Designing a minibinder for PTS ascorbate transporter subunit IIA

The target is subunit IIA of the ascorbate transporter in the bacterial phosphotransferase system (PTS). The binder is a helical protein of 94 residues.

Target sequence: MKLRDSLAENNSIRLQAEANTWQEAVKIGVDLLVAADVVEPRYYQAILDGVEQFGPYFVIAPGLAMPHGRPEEGVKKTGFSLVTLKKPLEFNHEDNDPVDILITMAAVDANTHQEVGIMQIVNLFEDEANFDRLRATAAPVPRSSNRSVR

Starting binder sequence: SIANQIWSFIVSFFWFGMDKEDILRLKEIIKKYIKRNPDFEEFAKKQVKIIAKNKTYEEIYEAFKDKLEEVKDDKEMAEFLELLLKVLKKLISQ

Modelled complex:
């Protein structure tokens, strides 16, 4: 499963979203997956519980969060959502804050998490131009760059 | 500090093989050994690169097993790798 195919099939993109807290930002991304029947609503609380126990474990690079839970916490199928924030937010990550891009991931098993999920996000991050294009895509206009985020 | 960046990357990659004890222990190890061992930060960053460049948990496991033999006389580096190998073994067996 390609990231861009999941986003298109699930209609799970929200650009220039408004949120005042990191919890609200995460909820936007999870709600897109709930609406697409990728996850059950309880997936959101499972992610928040993980942050309460461990801190912001899913802020994986400067400006980038990859919210994710475990398969038994309401995953129905593998899928992604993409949220970009109008205003970058603090996630209390000492090294990677503030965050303005959230790629929420649901994976049915460990190999899918590795091979389909996190590797695609890491490869996207290696090209800084991809992040710049995502941040520049602000309006409800035709997708004009990097088709992986439409 | 760089410690939290290394930690969140590894935890996100290995999430399905880490229980609560593993997640907290990894944080303790990274924070403590960056301060205590002057070579540890660069070593840990190199291991993050190995994780990011290998396609499967099996490939990462074999690379870290070989690395453990190279660094077995550095107690902090060895302990770090032993924890990651334990987690990888669980991931491979799923």
């Amino acid at each position: 499963m390609k990231l861009r195919d999941s986003l298109a099939e699930n209609n799970s993109i929200r650009l220039q979203a408004e949120a005042n807290t990191w919890q609200e930002a995460v909820k936007i991304g999870v709600d897109l997956l709930v609406a697409a029947d990728v996850v059950e609503p309880r997936y959101y609380q499972a992610i928040l519980d993980g942050v309460e126990q461990f801190g912001p474990y899913f802020v994986i690079a400067p400006g980038l969060a990859m919210p994710h839970g475990r398969p038994e916490e309401g995953v129905k199928k593998t899928g992604f959502s993409l949220v970009t924030l109008k205003k970058p937010l603090e996630f209390n990550h000492e090294d990677n804050d503030p965050v303005d891009i959230l790629i929420t991931m649901a994976a049915v098993d460990a190999n899918t998490h590795q091979e389909v999920g996190i590797m695609q996000i890491v490869n996207l991050f290696e090209d800084e131009a991809n992040f710049d294009r995502l941040r520049a895509t602000a309006a409800p206009v035709p997708r004009s760059s990097n088709r992986s985020v439409r | 500090s760089i410690a939290n960046q290394i930690w969140s990357f590894i935890v996100s990659f290995f999430w399905f093989g880490m229980d609560k004890e593993d997640i907290l222990r990894l944080k303790e190890i990274i924070k403590k050994y960056i301060k205590r061992n002057p070579d540890f930060e660069e070593f840990a960053k190199k291991q993050v690169k190995i994780i990011a460049k290998n396609k499967t948990y099996e490939e990462i496991y074999e690379a870290f097993k070989d690395k453990l033999e190279e660094v077995k006389d550095d107690k902090e580096m060895a302990e770090f790798l032993e924890l990651l190998l334990k987690v990888l073994k669980k991931l491979i067996s799923q």

The site on the target spans an aromatic patch at Phe54 and Tyr57, a loop from His68 to Pro71, a polar loop from His93 to Asn96, and a helical stretch from Ala110 to Val122. The binder's first helix runs across these features, while its second meets target Phe54. All structures and binding outcomes here are computed, not measured.

Each variant is made from the running best, initially the starting binder, and compared with it. Edits always name binder residues.

Does Gln94Phe favour predicted binding or disfavour it?

Result: It disfavours it, and the starting binder stays. Gln94, at the binder's C-terminus, only grazes target Ala110. Phenylalanine rests against that alanine, and binder Ile51 gains a backbone hydrogen bond to target Gln114. These added contacts do not explain the decline.

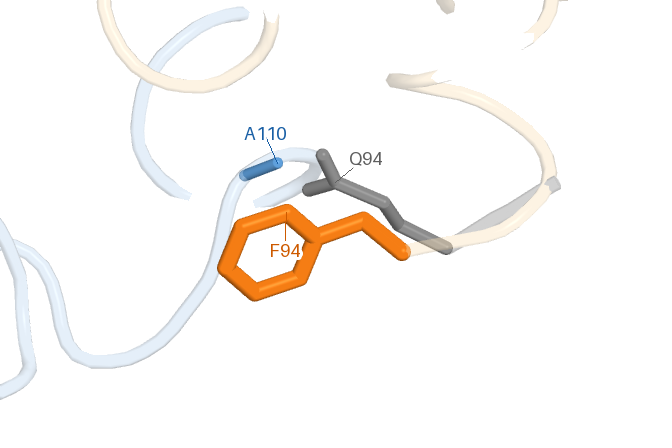
Gln94Phe beside target Ala110, with the old side chain in gray, the new one in orange and the target in blue. The close-ups each come from a single predicted structure, whose polar contacts are dashed; the text follows the consensus of the predictions, so the two can differ.

Suppose Gln5Leu + Trp15Gln were present. Would the design be predicted to bind more poorly?

Result: Yes, much more poorly, so neither edit is kept. Both sit in the first helix. Leu5 still touches target Asp95 but loses Gln5's hydrogen bonds to Asp95 and Asn96. Trp15 lies against target Phe54, Tyr57, His68 and Arg70, whereas Gln15 reaches only Tyr57 and His68, hydrogen bonding to both. Lost aromatic surface, a greasy leucine beside a polar loop, or both could be responsible.

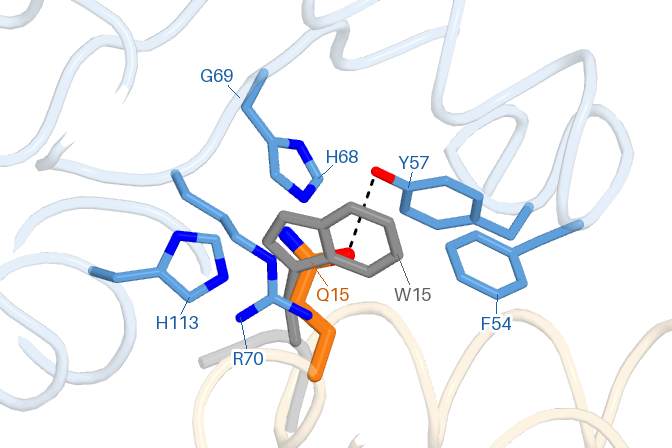
Trp15Gln with target Phe54, Tyr57, His68, Gly69, Arg70 and His113.

What is the predicted binding outcome of Asn4Arg + Ile23Tyr?

Result: A large reduction, and the pair is dropped. Asn4, early in the first helix, hydrogen bonds to target His93, Glu94 and Asp95, while Ile23 in the second helix touches target Phe54. The variant cannot be placed reliably on the target, so its contacts are unknown. Both replacements are bulkier, making crowding a possible cause.

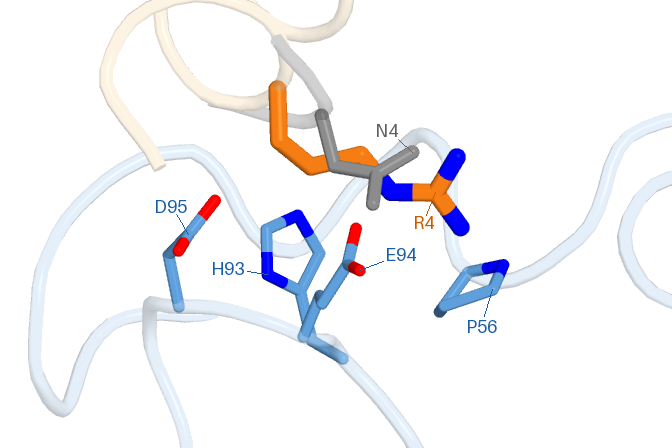
Asn4Arg with target Pro56, His93, Glu94 and Asp95.

Does the Gln5Ser variant enhance predicted binding?

Result: Yes, it does, and it becomes the running best. Serine keeps the backbone hydrogen bond and close contact with target Asp95 but gives up the bond to Asn96. Binder Asn4 now also nestles against target Glu94. A short side chain may let this end of the helix sit more comfortably against the loop.

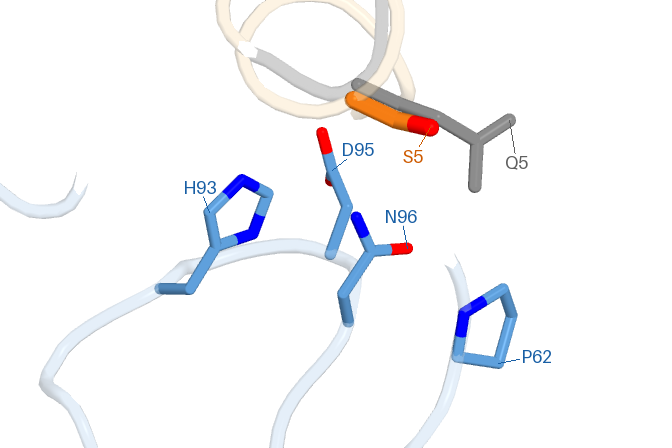
Gln5Ser with target Pro62, His93, Asp95 and Asn96.

Is Asn4Gln + Trp15Asp expected to favour binding or disfavour it?

Result: Neither, it seems, and the running best stands. Gln4 stays on the target's His93 to Asp95 loop with rearranged hydrogen bonds. Asp15 gives up tryptophan's broad contact but hydrogen bonds to target His68 and keeps the backbone bond to Arg70. Binder Phe16 gains contact with target His68 and Gly69, perhaps compensating. Losing Trp15 is therefore not always costly.

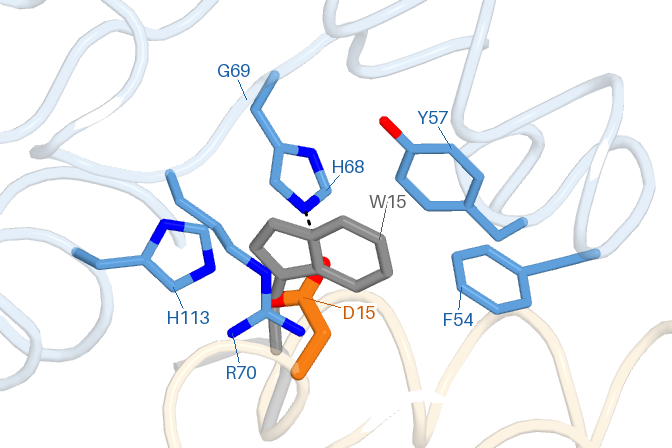
Trp15Asp with target Phe54, Tyr57, His68, Gly69, Arg70 and His113.

Suppose Asn4Asp + Ala52Lys were present. Would predicted binding be poorer?

Result: No, better, and both edits are carried forward. Asp4 keeps the backbone bonds to target His93 and Asp95, leans against His93 and bonds to the backbone of Glu94, despite the nearby like charge. In the third helix, Ala52 only brushes target Met119 and Val122, whereas Lys52 lies against Val122, plausibly using its long hydrocarbon stem. Binder Trp7 also gains target Gly55 and Pro56. Either edit could supply the benefit.

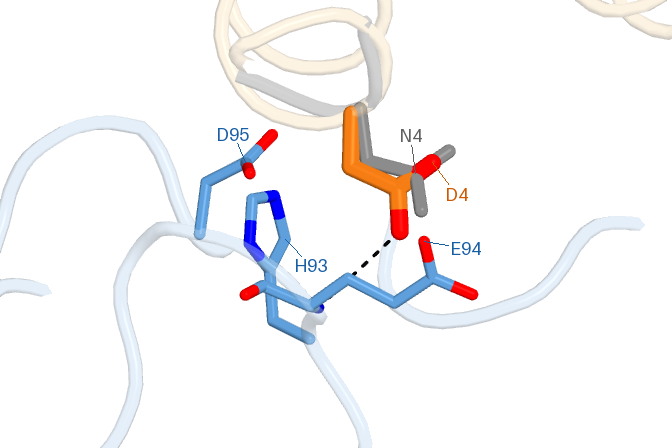
Asn4Asp with target His93, Glu94 and Asp95.

What is the computed binding outcome of Leu24Glu + Ile51Lys?

Result: A large reduction, so both are discarded. Leu24 in the second helix rests against target Phe54, but Glu24 makes no lasting contact. Position 51 in the third helix only skims target Met119 with either side chain. Replacing hydrophobic residues with charges may weaken the Phe54 patch or unsettle the binder's own fold.

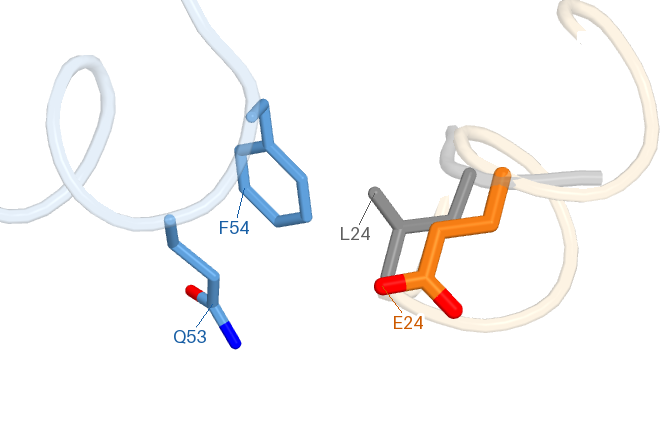
Leu24Glu with target Gln53 and Phe54.

Does the Asp4Asn + Ser5Ala variant enhance modelled binding?

Result: No, it is essentially unaltered, and Asp4 and Ser5 stay. Asn4 removes the like charge beside target Glu94 and hydrogen bonds to it, while Ala5 meets target Asp95 just as serine does. The backbone bonds survive, suggesting that neither the charge at position 4 nor the hydroxyl at position 5 is essential.

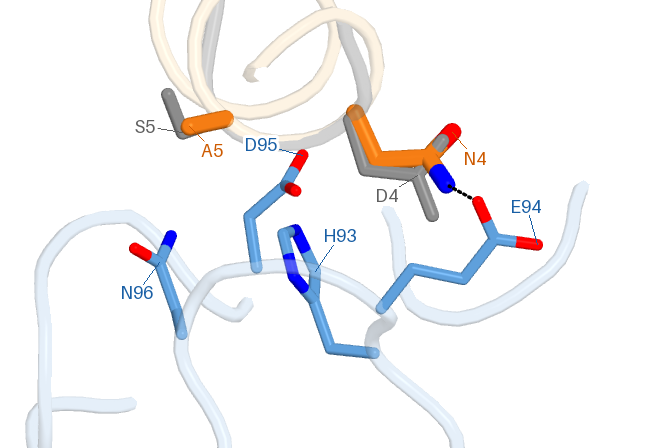
Asp4Asn + Ser5Ala with target His93, Glu94, Asp95 and Asn96.

Does Asp4Ile + Phe16Trp favour binding or disfavour it in the prediction?

Result: It disfavours it, and the pair is left behind. Ile4 touches target His93 and Glu94 but no longer hydrogen bonds to them. Trp16, late in the first helix, keeps phenylalanine's contacts with target Pro71, Ala107, Asp109, Ala110 and His113 and adds Val108. Meanwhile, binder Trp7 loses target Gly55 and Pro56. The lost polar bonds or a larger ring nudging the helix might explain the decline.

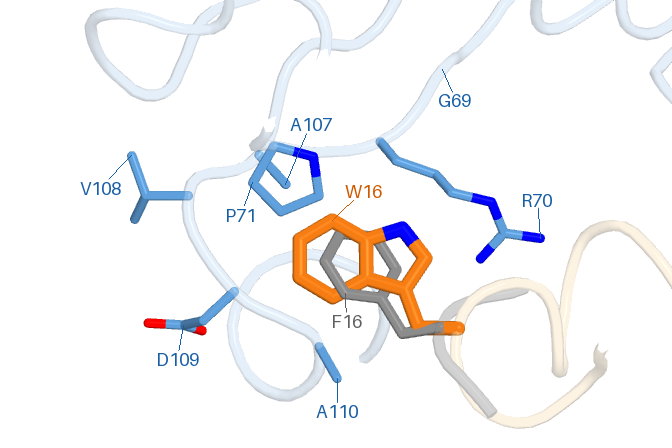
Phe16Trp with target Gly69, Arg70, Pro71 and Ala107 through Ala110.

Suppose Ser8Ile + Lys20Arg were present. Would the binder be expected to hold the target more weakly?

Result: Yes, far more weakly, and neither edit is retained. Ser8 in the first helix sits against target Tyr57 and hydrogen bonds to His93 and the Val59 backbone. Lys20 in the second helix touches target Phe54. No dependable bound arrangement emerges for the variant. Isoleucine adds bulk and lacks serine's hydroxyl, making it the likelier culprit, though Arg20 cannot be cleared.

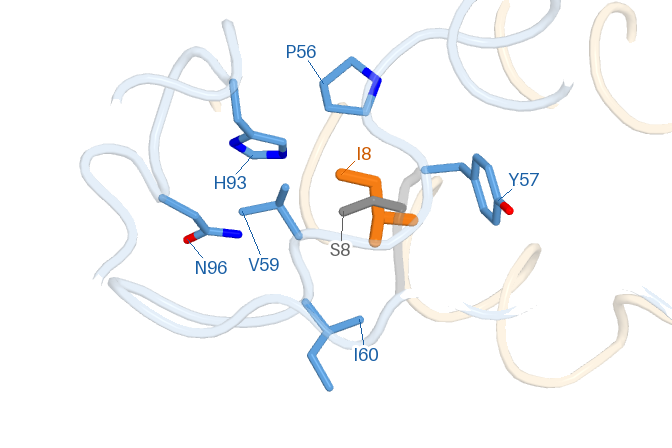
Ser8Ile with target Pro56, Tyr57, Val59, Ile60, His93 and Asn96.

What is the modelled binding outcome of Met18Lys + Ile23Ala?

Result: A large reduction, leaving the running best unchanged. Met18, in the loop after the first helix, makes a backbone hydrogen bond to target Arg70, which Lys18 scarcely reaches. Ala23 still touches target Phe54, with a smaller side chain. A positive charge near arginine could be unfavourable, and both edits may strip hydrophobic support from the binder's helices.

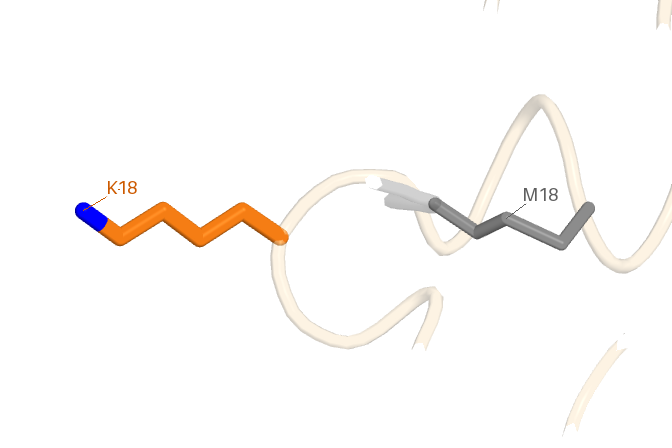
Met18Lys, with the old binder laid onto the new pose and no target residue close enough to draw.

Does the Ile2Val + Phe16Pro variant enhance predicted binding?

Result: No, it is about the same, and the edits are not adopted. Position 2, at the start of the first helix, hardly meets target Asp95 either way. Pro16 keeps only target Ala110 and His113 from phenylalanine's wider set of contacts, suggesting that a large ring is unnecessary here.

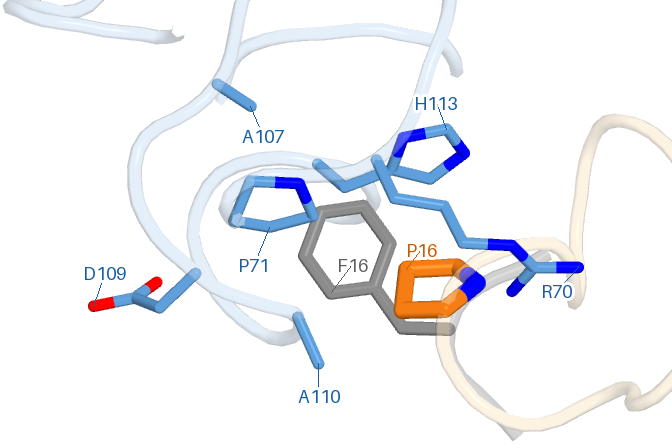
Phe16Pro with target Arg70, Pro71, Ala107, Asp109, Ala110 and His113.

Is Phe13Thr + Phe16Leu predicted to favour binding or disfavour it?

Result: It favours it, and this variant becomes the running best. In the first helix, Thr13 keeps target Ile118 but loses phenylalanine's contacts with Gln114 and Met119. Leu16 retains target Pro71, Ala110 and His113, trading Ala107 and Asp109 for Arg70. In a binder loop, Asn54 gains a backbone bond to target Gln114, and Thr56 meets target Glu115. The smaller side chains may let that loop approach, though their separate contributions are unknown.

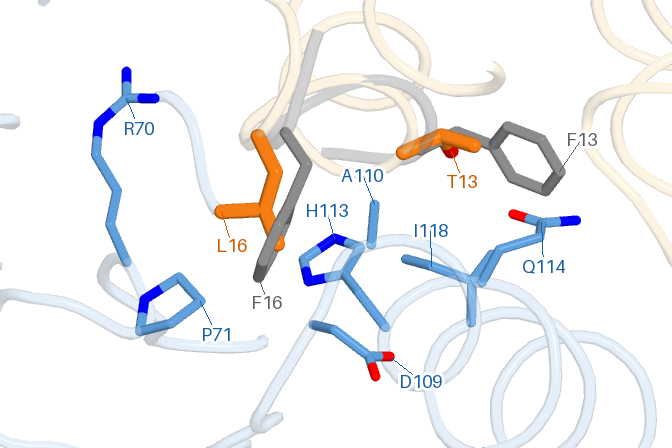
Phe13Thr + Phe16Leu with target Arg70, Pro71, Asp109, Ala110, His113, Gln114 and Ile118.

Suppose Trp15Phe + Leu16Gln were present. Would computed binding be poorer?

Result: No, about as good as before, and the running best is kept. Phe15 preserves tryptophan's contacts and adds target Gly69. Gln16 touches the same residues as leucine and hydrogen bonds to target His113 and the Gly69 backbone. Those bonds may only repay the cost of taking a polar group out of water.

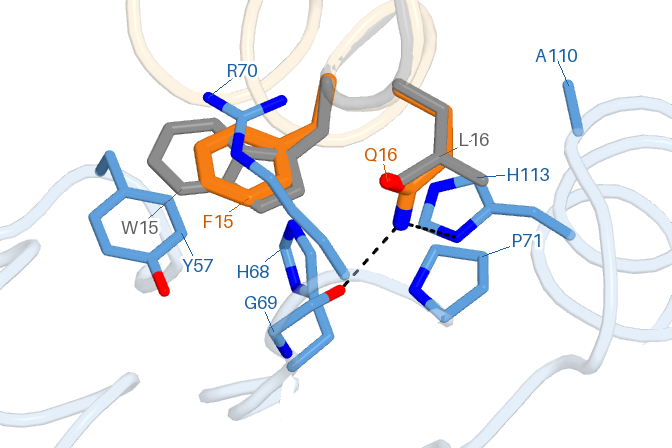
Trp15Phe + Leu16Gln with target Tyr57, His68, Gly69, Arg70, Pro71, Ala110 and His113.

What is the expected binding outcome of Leu24Ile + Lys27His?

Result: No meaningful shift, so neither is carried forward. Ile24 preserves leucine's hydrophobic contact with target Phe54. Further along the second helix, His27 loses lysine's hydrogen bond to the Phe54 backbone and finds no stable partner. That bond appears dispensable in this pairing.

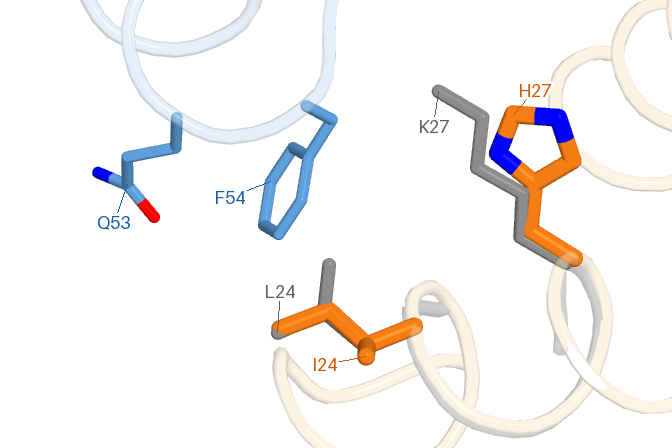
Leu24Ile + Lys27His with target Gln53 and Phe54.

Does the Asp4Glu + Lys55Ala variant enhance computed binding?

Result: No, it is much the same, and Asp4 and Lys55 remain. Glu4 keeps the backbone bonds and adds contact with target His93 and a bond to the Glu94 backbone, still near that like charge. In the loop before the fourth helix, Ala55 loses Lys55's backbone bond to target Gln114. Binder Lys31 gains a salt bridge to target Glu94, so gains and losses may cancel.

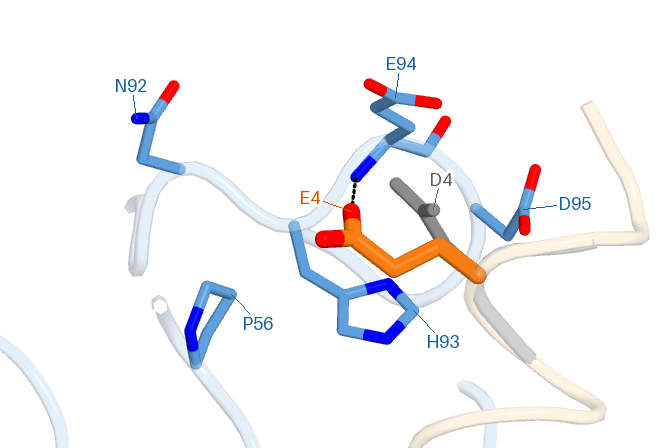
Asp4Glu with target Pro56 and Asn92 through Asp95.

Does Trp15Phe alone favour predicted binding or disfavour it?

Result: Neither, it seems, and Trp15 stays. Phenylalanine again covers target Phe54, Tyr57, His68 and Arg70 and adds Gly69. Binder Trp7 gains target Gly55 and Pro56, while binder Leu24 loses target Phe54. The smaller ring appears sufficient, and losing the Leu24 contact need not be costly by itself.

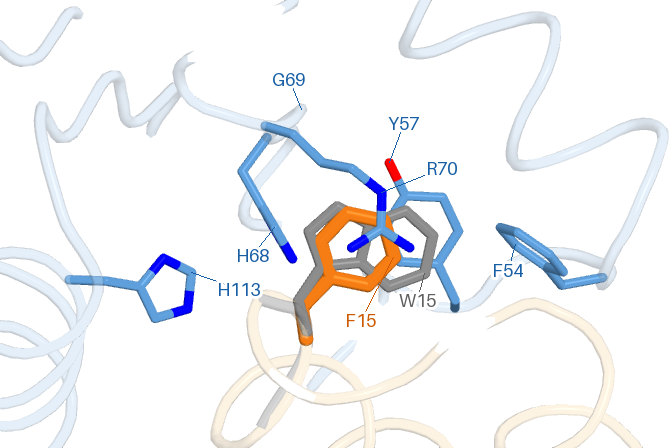
Trp15Phe with target Phe54, Tyr57, His68, Gly69, Arg70 and His113.

The best design overall carries Asn4Asp + Gln5Ser + Phe13Thr + Phe16Leu + Ala52Lys. It is predicted to bind far better than the starting binder, and its interface is modelled with confidence.

Final binder sequence: SIADSIWSFIVSTFWLGMDKEDILRLKEIIKKYIKRNPDFEEFAKKQVKIIKKNKTYEEIYEAFKDKLEEVKDDKEMAEFLELLLKVLKKLISQ

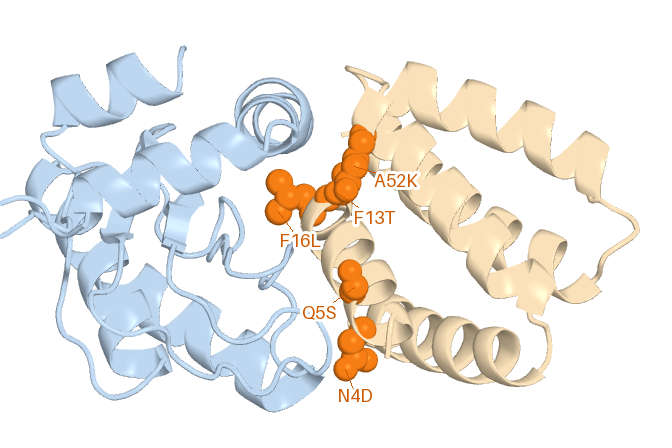
The final complex, with the target in pale blue, the binder in pale orange and the side chains that differ from the start as orange spheres.

For this target, the predictions favour a close-fitting first helix over added bulk. Against the target's His93 to Asp95 loop, they favour a small residue at binder position 5, where serine is the only gain shown by a single edit, and accept Asp, Asn, Glu or Gln at position 4. Binder Ser8 and Ser12 hydrogen bond to the target backbone at Val59 and Tyr57 and seem worth preserving, although Ser12 is never varied.

The target's Phe54 and Tyr57 are covered by binder Trp7, Val11, position 15 and the second helix. Trp and Phe serve equally at 15, and Asp is tolerated in one pairing. The predictions support keeping Met18, Ile23 and a hydrophobic Leu or Ile at 24. Toward the target's helical stretch, they favour the smaller pair Thr13 and Leu16, with binder residues 54 to 57 alongside target Ala110, Gln114 and Glu115. Lys52, gained together with Asp4, reaches target Val122.

The predictions advise against Phe94 on its own. Other warnings come from paired edits and are less certain: Arg or Ile at binder position 4, Leu at 5, Ile at 8, Gln at 15, Trp at 16, Arg at 20, Tyr or Ala at 23, and new charges at 18, 24 or 51.